The target is a bacterial DNA primase, possibly just one domain of it.

Target sequence: MSAIDTLLVRLDKVRRCGRGWIALCPAHKDRSASLSVTETDGQKLLVHCFAGCTAADIVAAVGLTLGDLFPERIADQSPLARAQRREAARQSGLTAALGELSRESTIVEIAAESIRRGSKLEPEDVERVHVAAQRIQDARKVLSL

Starting minibinder: NEEYEQFELYLILLEAMAELVESGVKSKETGKMFFEMFEEYYEKLEDPEMKEIMKKYVNEFEELLQ

Predicted starting complex, target first:
């Protein structure tokens, strides 16, 4: 069962919206759909509540963990990576922005290196670069960089 | 239009890399490694509007790498 199927069955008033879904946010009381759910490369889920609930609160409200949104790769579960995430939780918004900046910058560098070596990016990879660039800009704004 | 899509991809990568160098996330040495790729693409552009836009971005990135 994919991560998206696991999440969607736990949400109320789910309907398709563009390339994703919208639903009632389970982490706060709402009469209209305020939760956006999008599936990205690698079957990772992006959740966004227009009322400002965090992804952690959203998944906890339906009995899931953040790991259920990212069902891939153990490399980010190293003792060092776990320690870094504990530090981030203590400085919530700024530390989360730093982590995102680091991860998305790696995507940009990998894509640029592939092109520099003469490879063509697949359409999926081009889309991922667009997403990474936007996330970098968003993280820079939070960090005032 | 495939030419425009490639142009857009190079601009997005250039701008993102410049922002990463400016923010200190990537070193100037890393930025210099990719600069030649962007400059070569700029030199090959034939469309006058695309070339002028890319020139501005390439010059700004080069200045940042000083």
């Amino acid at each position: 069962m994919s991560a998206i199927d696991t999440l969607l069955v736990r949400l109320d008033k789910v309907r398709r919206c563009g390339r994703g879904w919208i639903a009632l946010c389970p982490a706060h009381k709402d009469r209209s759909a305020s939760l956006s759910v999008t599936e990205t490369d690698g079957q990772k889920l992006l959740v966004h509540c227009f009322a400002g609930c965090t992804a952690a609160d959203i998944v906890a409200a339906v009995g899931l963990t953040l790991g259920d949104l990212f069902p891939e790769r153990i490399a980010d579960q190293s003792p060092l990576a776990r320690a870094q995430r504990r530090e981030a939780a203590r400085q919530s918004g700024l530390t989360a922005a730093l982590g995102e900046l680091s991860r998305e910058s790696t995507i940009v560098e990998i894509a640029a290196e592939s092109i520099r070596r003469g490879s063509k990016l697949e359409p999926e990879d081009v889309e991922r670069v667009h997403v990474a660039a936007q996330r970098i800009q968003d993280a820079r704004k939070v960090l005032s960089l | 239009n495939e030419e425009y899509e490639q142009f857009e991809l190079y601009l997005i990568l250039l701008e993102a890399m410049a922002e990463l160098v400016e923010s200190g996330v990537k070193s100037k040495e890393t930025g210099k490694m990719f600069f030649e790729m962007f400059e070569e693409y700029y030199e090959k552009l034939e469309d006058p509007e695309m070339k002028e836009i890319m020139k501005k971005y390439v010059n700004e990135f080069e200045e940042l790498l000083q």

Every structure and change in binding described here comes from a computational model, and none has been measured.

What does L9I+E22D+K26N do to the starting design, our first template?

Prediction: affinity falls steeply, and the model cannot place the mutant reliably. In the template, L9 on binder helix 1 nestles among target I115, L121, V126 and V129. Binder E22 and K26 form salt bridges with target R140 and E109, respectively. Isoleucine changes the shape at position 9, aspartate shortens the reach at 22, and asparagine removes the charge at 26. Any of these could contribute.

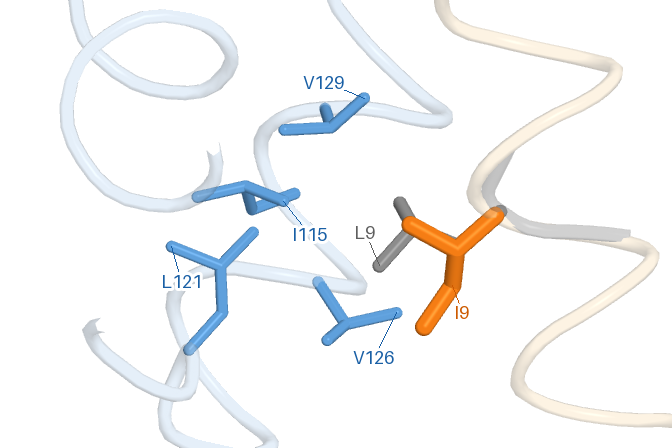
L9I overlaid on the template's pose near target I115, L121, V126 and V129, with the old side chain gray, the new one orange and target residues blue. Only one of the repeated predictions is pictured each time, with dashes for its possible hydrogen bonds; the text follows the consensus of the predictions, so the two can differ.

How does L9V+A16Y+E19W fare?

Prediction: it binds far more weakly, with no dependable pose. Valine may be too short for the hydrophobic patch that binder L9 covers. Tyrosine adds a large ring where A16 sits against target V108, and tryptophan gives up E19's salt bridge to target R140.

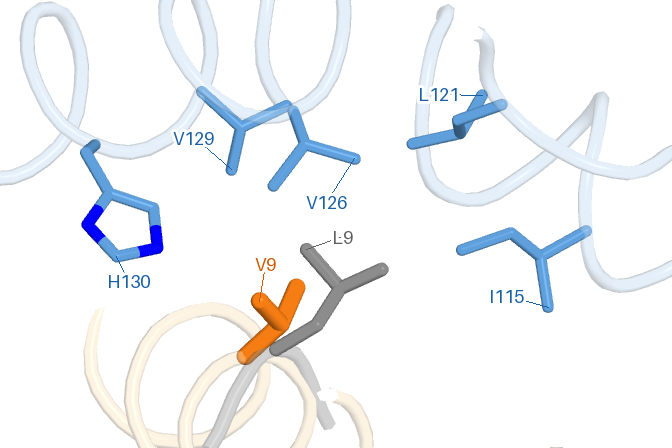
L9V overlaid on the template's pose, with target I115, L121, V126, V129 and H130.

What happens with E19F+K26M?

Prediction: affinity is essentially unchanged, and the template stays. Binder F19 loses the salt bridge to target R140 but still lies against that residue and now reaches I136. In the binder's loop, M26 only grazes target E109, losing the lysine's salt bridge and its contact with S105. Elsewhere, binder M17 picks up target V108 as L20 lets go of it, and binder S23 leaves target L145. New nonpolar packing may roughly offset the losses.

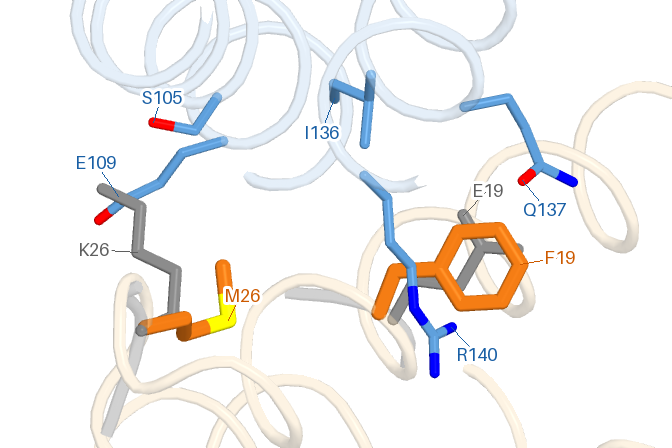
E19F+K26M, with target S105, E109, I136, Q137 and R140.

What about T30H+M33Q, both in binder helix 2?

Prediction: the mutant ranks far lower and has no reliable placement. Binder T30 only brushes target E109, while M33 rests against target R116. Methionine suits the greasy stem of an arginine, so the more polar glutamine may be a worse partner. The bulkier histidine could equally be responsible.

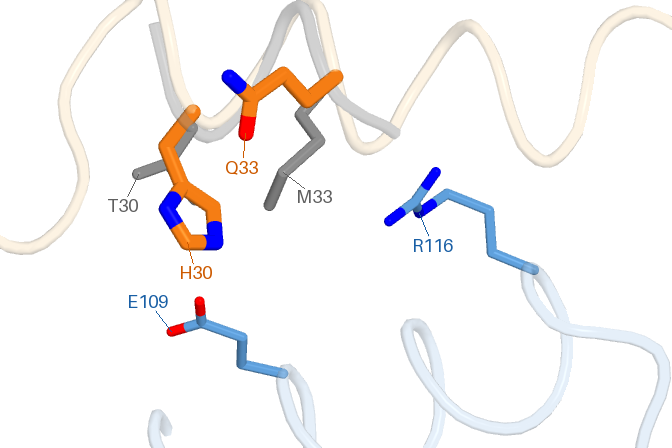
T30H+M33Q overlaid on the template's pose, with target E109 and R116.

Where does A18P+E19F+V25K land?

Prediction: it is a much poorer binder, and its pose is uncertain. Binder A18 has no lasting contact with the target, but proline can strain a helix. V25K puts a charge where the binder's loop meets hydrophobic target L101. Since E19F was tolerated earlier, the other mutations are likelier suspects.

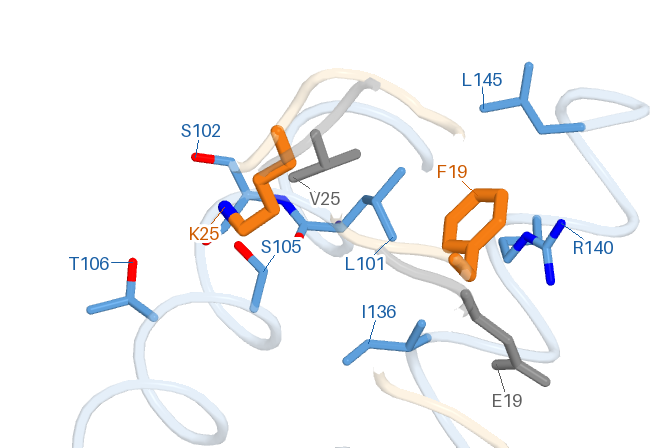
E19F+V25K overlaid on the template's pose, with nearby target residues including L101, I136, R140 and L145.

What is the effect of Y10G+E19Y+K26T?

Prediction: affinity decreases sharply, and no trustworthy pose emerges. Glycine removes the ring that binder Y10 sets against target I115, and may also loosen helix 1. The other mutations give up salt bridges to target R140 and E109. Losing both was tolerated in E19F+K26M, which casts some suspicion on the glycine.

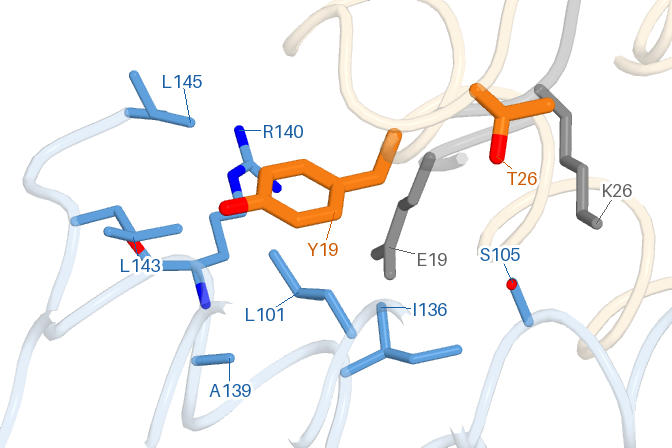
E19Y+K26T, with nearby target residues including L101, S105, I136 and R140.

How does L13H+E22Y compare with the template?

Prediction: it binds much more weakly, without a settled position on the target. Binder L13 meets target V129, a nonpolar neighbor that offers histidine's nitrogens little to bond with. Tyrosine at 22, meanwhile, cannot keep the salt bridge to target R140. Their effects cannot be separated here.

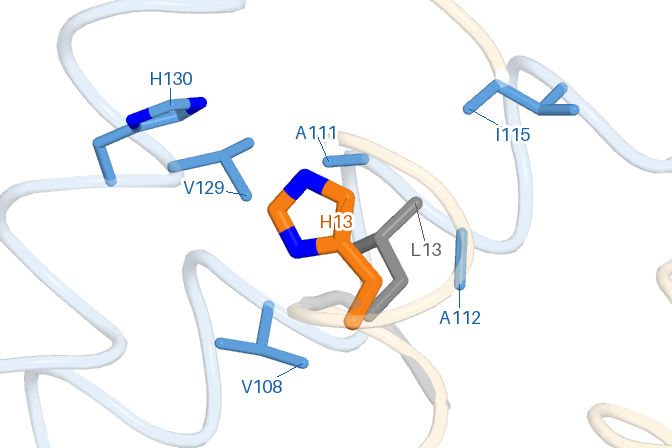
L13H overlaid on the template's pose, with target V108, A111, A112, I115, V129 and H130.

What does Y10K do on its own?

Prediction: affinity drops a long way, and the model loses confidence in the pose. This time the loss belongs to a single mutation. Binder Y10 leans on target I115, and a flexible, charged lysine is probably a weak substitute for a ring beside that hydrophobic side chain. The ring might also support the binder's own fold.

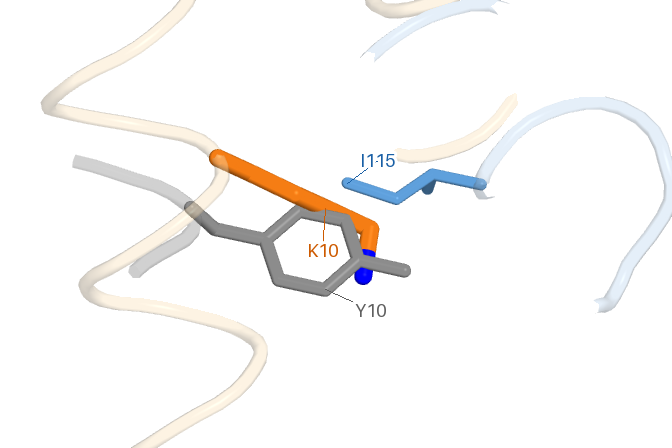
Y10K, with target I115.

And Y10Q+M37E?

Prediction: this mutant also ranks far lower, with no credible pose. Binder Y10 and M37, on different helices, both touch target I115, and M37 also lies along R116. Glutamate could in principle pair with that arginine, but making both side chains polar probably strips I115 of its nonpolar cover.

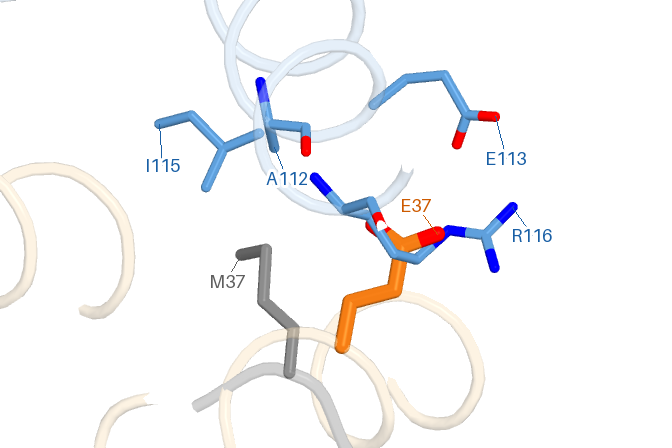
M37E overlaid on the template's pose, with target A112, E113, I115 and R116.

What comes of I12A+E43N?

Prediction: affinity increases, and this mutant becomes the template. Binder I12 pressed against target H130, whereas A12 only skims V129, H130 and A133. Binder A16 gains a contact with target A133, while E8 slips back from H130. A smaller side chain may let helix 1 settle more comfortably. Position 43, in binder helix 2, has no steady target contact before or after, but an indirect contribution cannot be excluded.

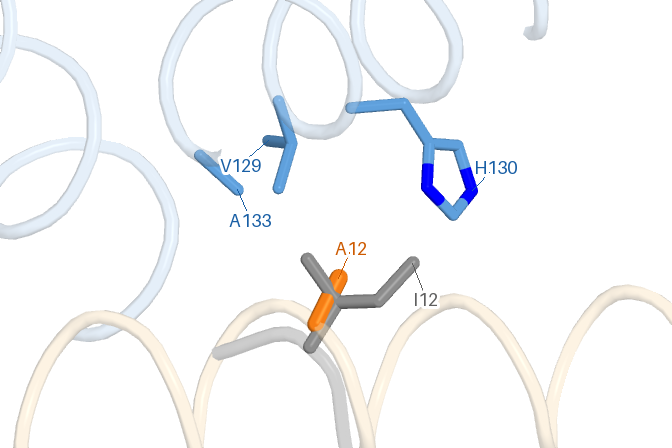
I12A, with target V129, H130 and A133.

How does the new template respond to E8I+L9I+E22Y?

Prediction: affinity falls heavily, leaving no reliable pose. Binder E8 has only a faint contact with target H130 to lose. The other mutations reshape the side chain lodged among target I115, L121, V126 and V129 and remove a salt bridge to R140. Both appeared in earlier mutants with large losses, though never alone.

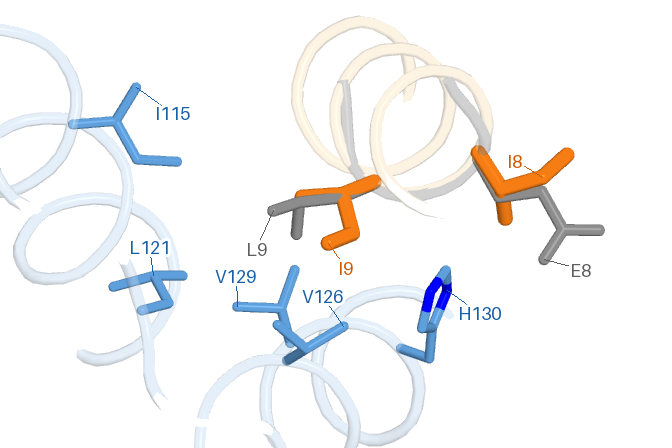
L9I+E8I overlaid on the template's pose, with target I115, L121, V126, V129 and H130.

What does F34T do by itself?

Prediction: the mutant binds far more weakly and cannot be placed with confidence. F34, on binder helix 2, spreads across target E109, A112, E113 and R116. Although most of these are charged, their carbon stems join the alanine to form a surface that a ring can lie on. Threonine is probably too small to cover it.

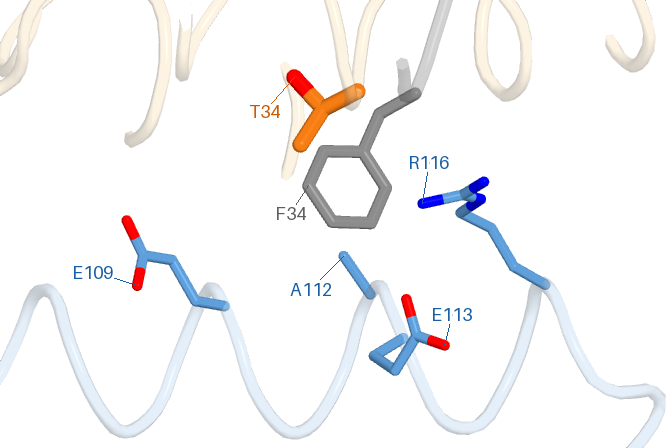
F34T, with target E109, A112, E113 and R116.

What happens with E8R+E19F+V25L?

Prediction: it binds more tightly and takes over as the template. Binder R8 rests against target H130, which the glutamate hardly reached. F19 trades a salt bridge for packing against target I136, R140 and L145, and L25 keeps the loop's contact with target L101. In exchange, binder A16 loses target A133, and L20 loses V108 and I136. The ring seems suited to this largely nonpolar patch, but the gain belongs to the three mutations together.

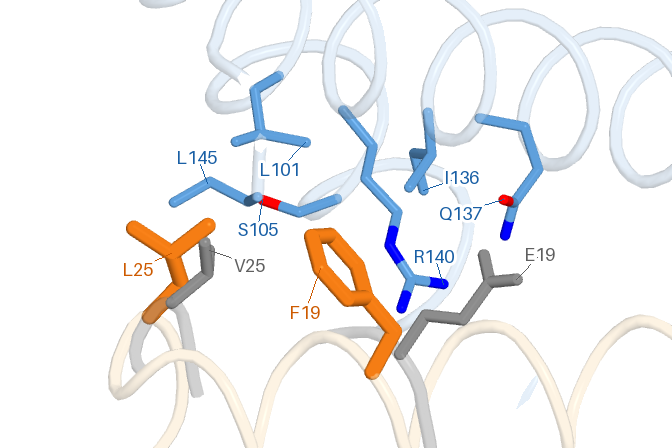
E19F+V25L, with target L101, S105, I136, Q137, R140 and L145.

What does A16P do within binder helix 1?

Prediction: affinity rises, and the mutation is carried into the template. Binder P16 keeps the alanine's contact with target V108 and adds A133. Elsewhere, binder L13 gains target V108, M37 gains A112, and E15 forms a salt bridge with R140. Proline usually disrupts helices, but here its compact ring may fill a small gap, or a slight bend may improve the fit of its neighbors.

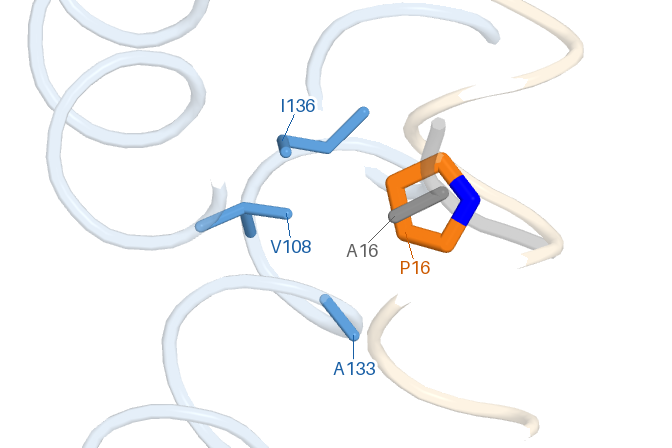
A16P, with target V108, A133 and I136.

Does N59D make a difference?

Prediction: affinity holds about level, so the template is kept. Position 59 lies in binder helix 3, and neither asparagine nor aspartate makes a steady contact with the target. The added charge apparently matters little there.

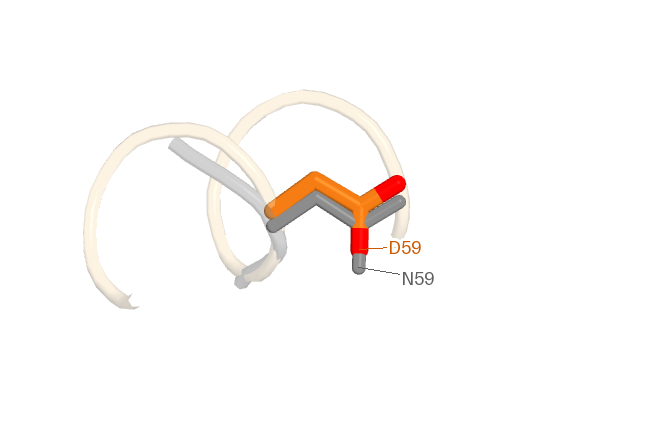
N59D, with no target residue close enough to be drawn.

How does R8V+L13M+E15Y fare?

Prediction: it is a far poorer binder. Binder V8 still touches target H130, and M13 keeps target V108 and A112 while swapping V129 for I115. Binder E15 had a hydrogen bond to target Q137 and a salt bridge to R140. Y15 instead hydrogen-bonds to R140 and rests against Q137, A51 and G52. Binder P16 also loses target V108. The lost charge pair and shifted packing may outweigh the new contacts, though they do not clearly explain so large a drop.

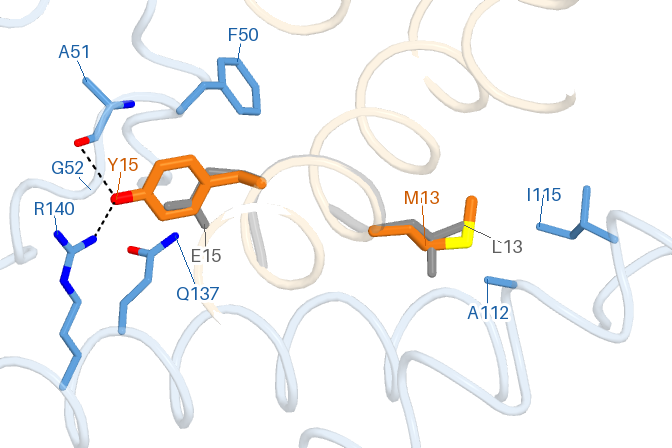
L13M+E15Y, with the old binder overlaid on the new pose and target F50, A51, G52, A112, I115, Q137 and R140.

What about R8E+E15N+A18P?

Prediction: the mutant ranks lower. Binder E8 scarcely reaches target H130, and the shorter, neutral N15 only grazes target Q137, losing both the hydrogen bond and the salt bridge to R140. P18, like the alanine before it, makes no steady target contact. Binder P16 loses target A133 and F19 loses I136, suggesting a looser fit along helix 1.

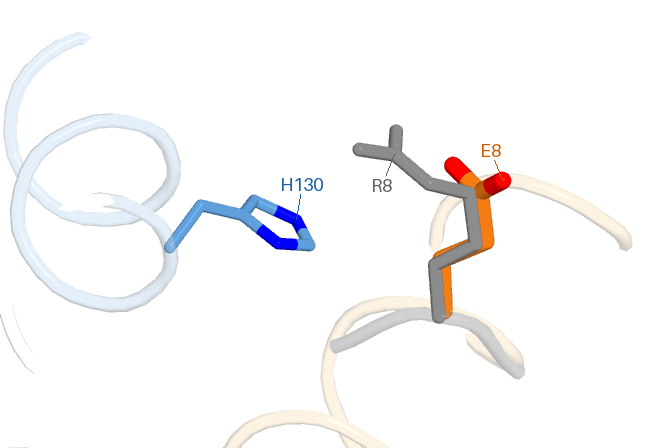
R8E, with target H130.

What is the effect of L9H+Y10L+L25F?

Prediction: affinity decreases greatly, and the pose becomes unreliable. In this template, binder Y10 and L25 only brush target I115 and L101, respectively, while L9 remains tucked among I115, L121, V126 and V129. A polar histidine in that patch is a plausible cause, although Y10K showed that position 10 can be sensitive too.

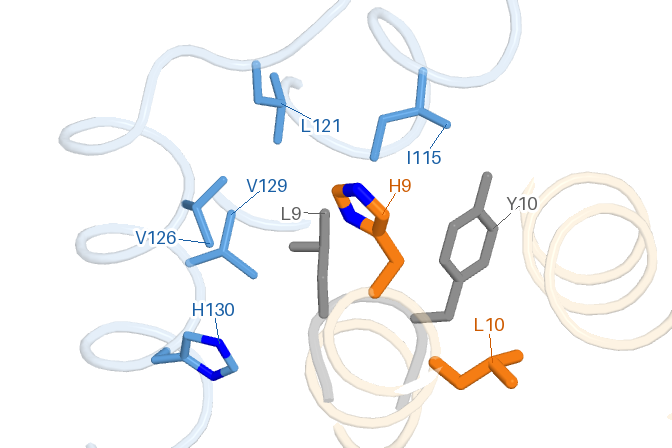
L9H+Y10L overlaid on the template's pose, with target I115, L121, V126, V129 and H130.

Where does L13W+F19Q+F34R land?

Prediction: it binds much more weakly, with no convincing pose. Tryptophan may crowd the space that binder L13 fills by target V108, A112 and V129. Glutamine removes the ring that F19 sets against target L101, I136, R140 and L145. Arginine at 34 might pair with target E109 or E113, but it sacrifices another ring and brings a positive charge near R116.

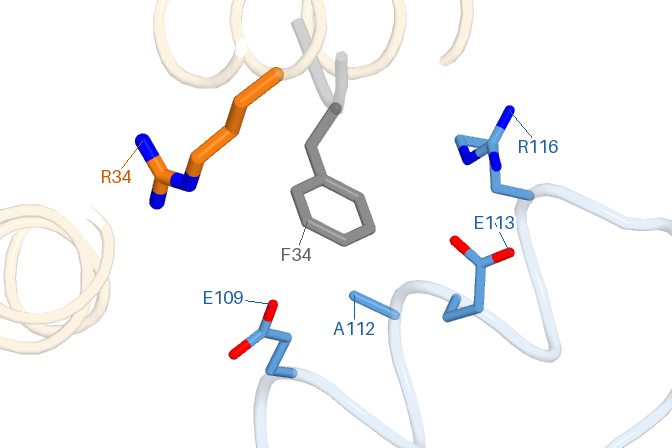
F34R overlaid on the template's pose, with target E109, A112, E113 and R116.

The best design overall is the template that emerged from A16P, carrying E8R+I12A+A16P+E19F+V25L+E43N. It is predicted to bind far more tightly than the starting design, and the model is confident in its interface.

Final sequence: NEEYEQFRLYLALLEPMAFLVESGLKSKETGKMFFEMFEEYYNKLEDPEMKEIMKKYVNEFEELLQ

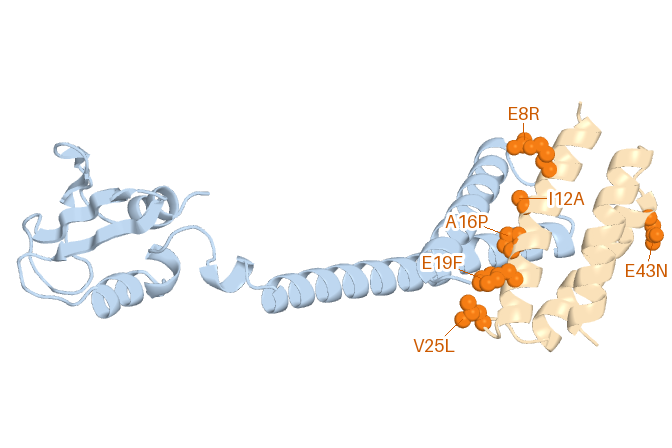
The whole final complex, with the target pale blue, the binder pale orange and the side chains that differ from the start as orange spheres.

For this target, the predictions favor a mostly hydrophobic binder face with salt bridges at its edges. On binder helix 1, that means leucine at 9 against target I115, L121, V126 and V129, and leucine at 13 against V108, A112 and V129. Compact side chains appear to suit positions 12 and 16, with proline at 16, against target V108 and A133, giving the only gain traceable to a single mutation. Phenylalanine at 19 covers target L101, I136, R140 and L145, and the neighboring binder L20 meets target S105.

On binder helix 2, the predictions favor phenylalanine at 34 across target E109, A112, E113 and R116, with methionines at 33 and 37 along R116. Around the edges, the best design sets R8 against target H130, E15 against Q137 and R140, and K26 against E109, although that last salt bridge was lost in one mutant with no net cost.

The clearest things to avoid are lysine in place of binder Y10, modest as that tyrosine's contact looks, and threonine in place of F34. The predictions also argue against replacing L9 or L13, adding bulk at 16, making 33 or 37 polar, and removing the charge at 15. Those warnings are less certain, because each comes from mutants that changed several positions at once.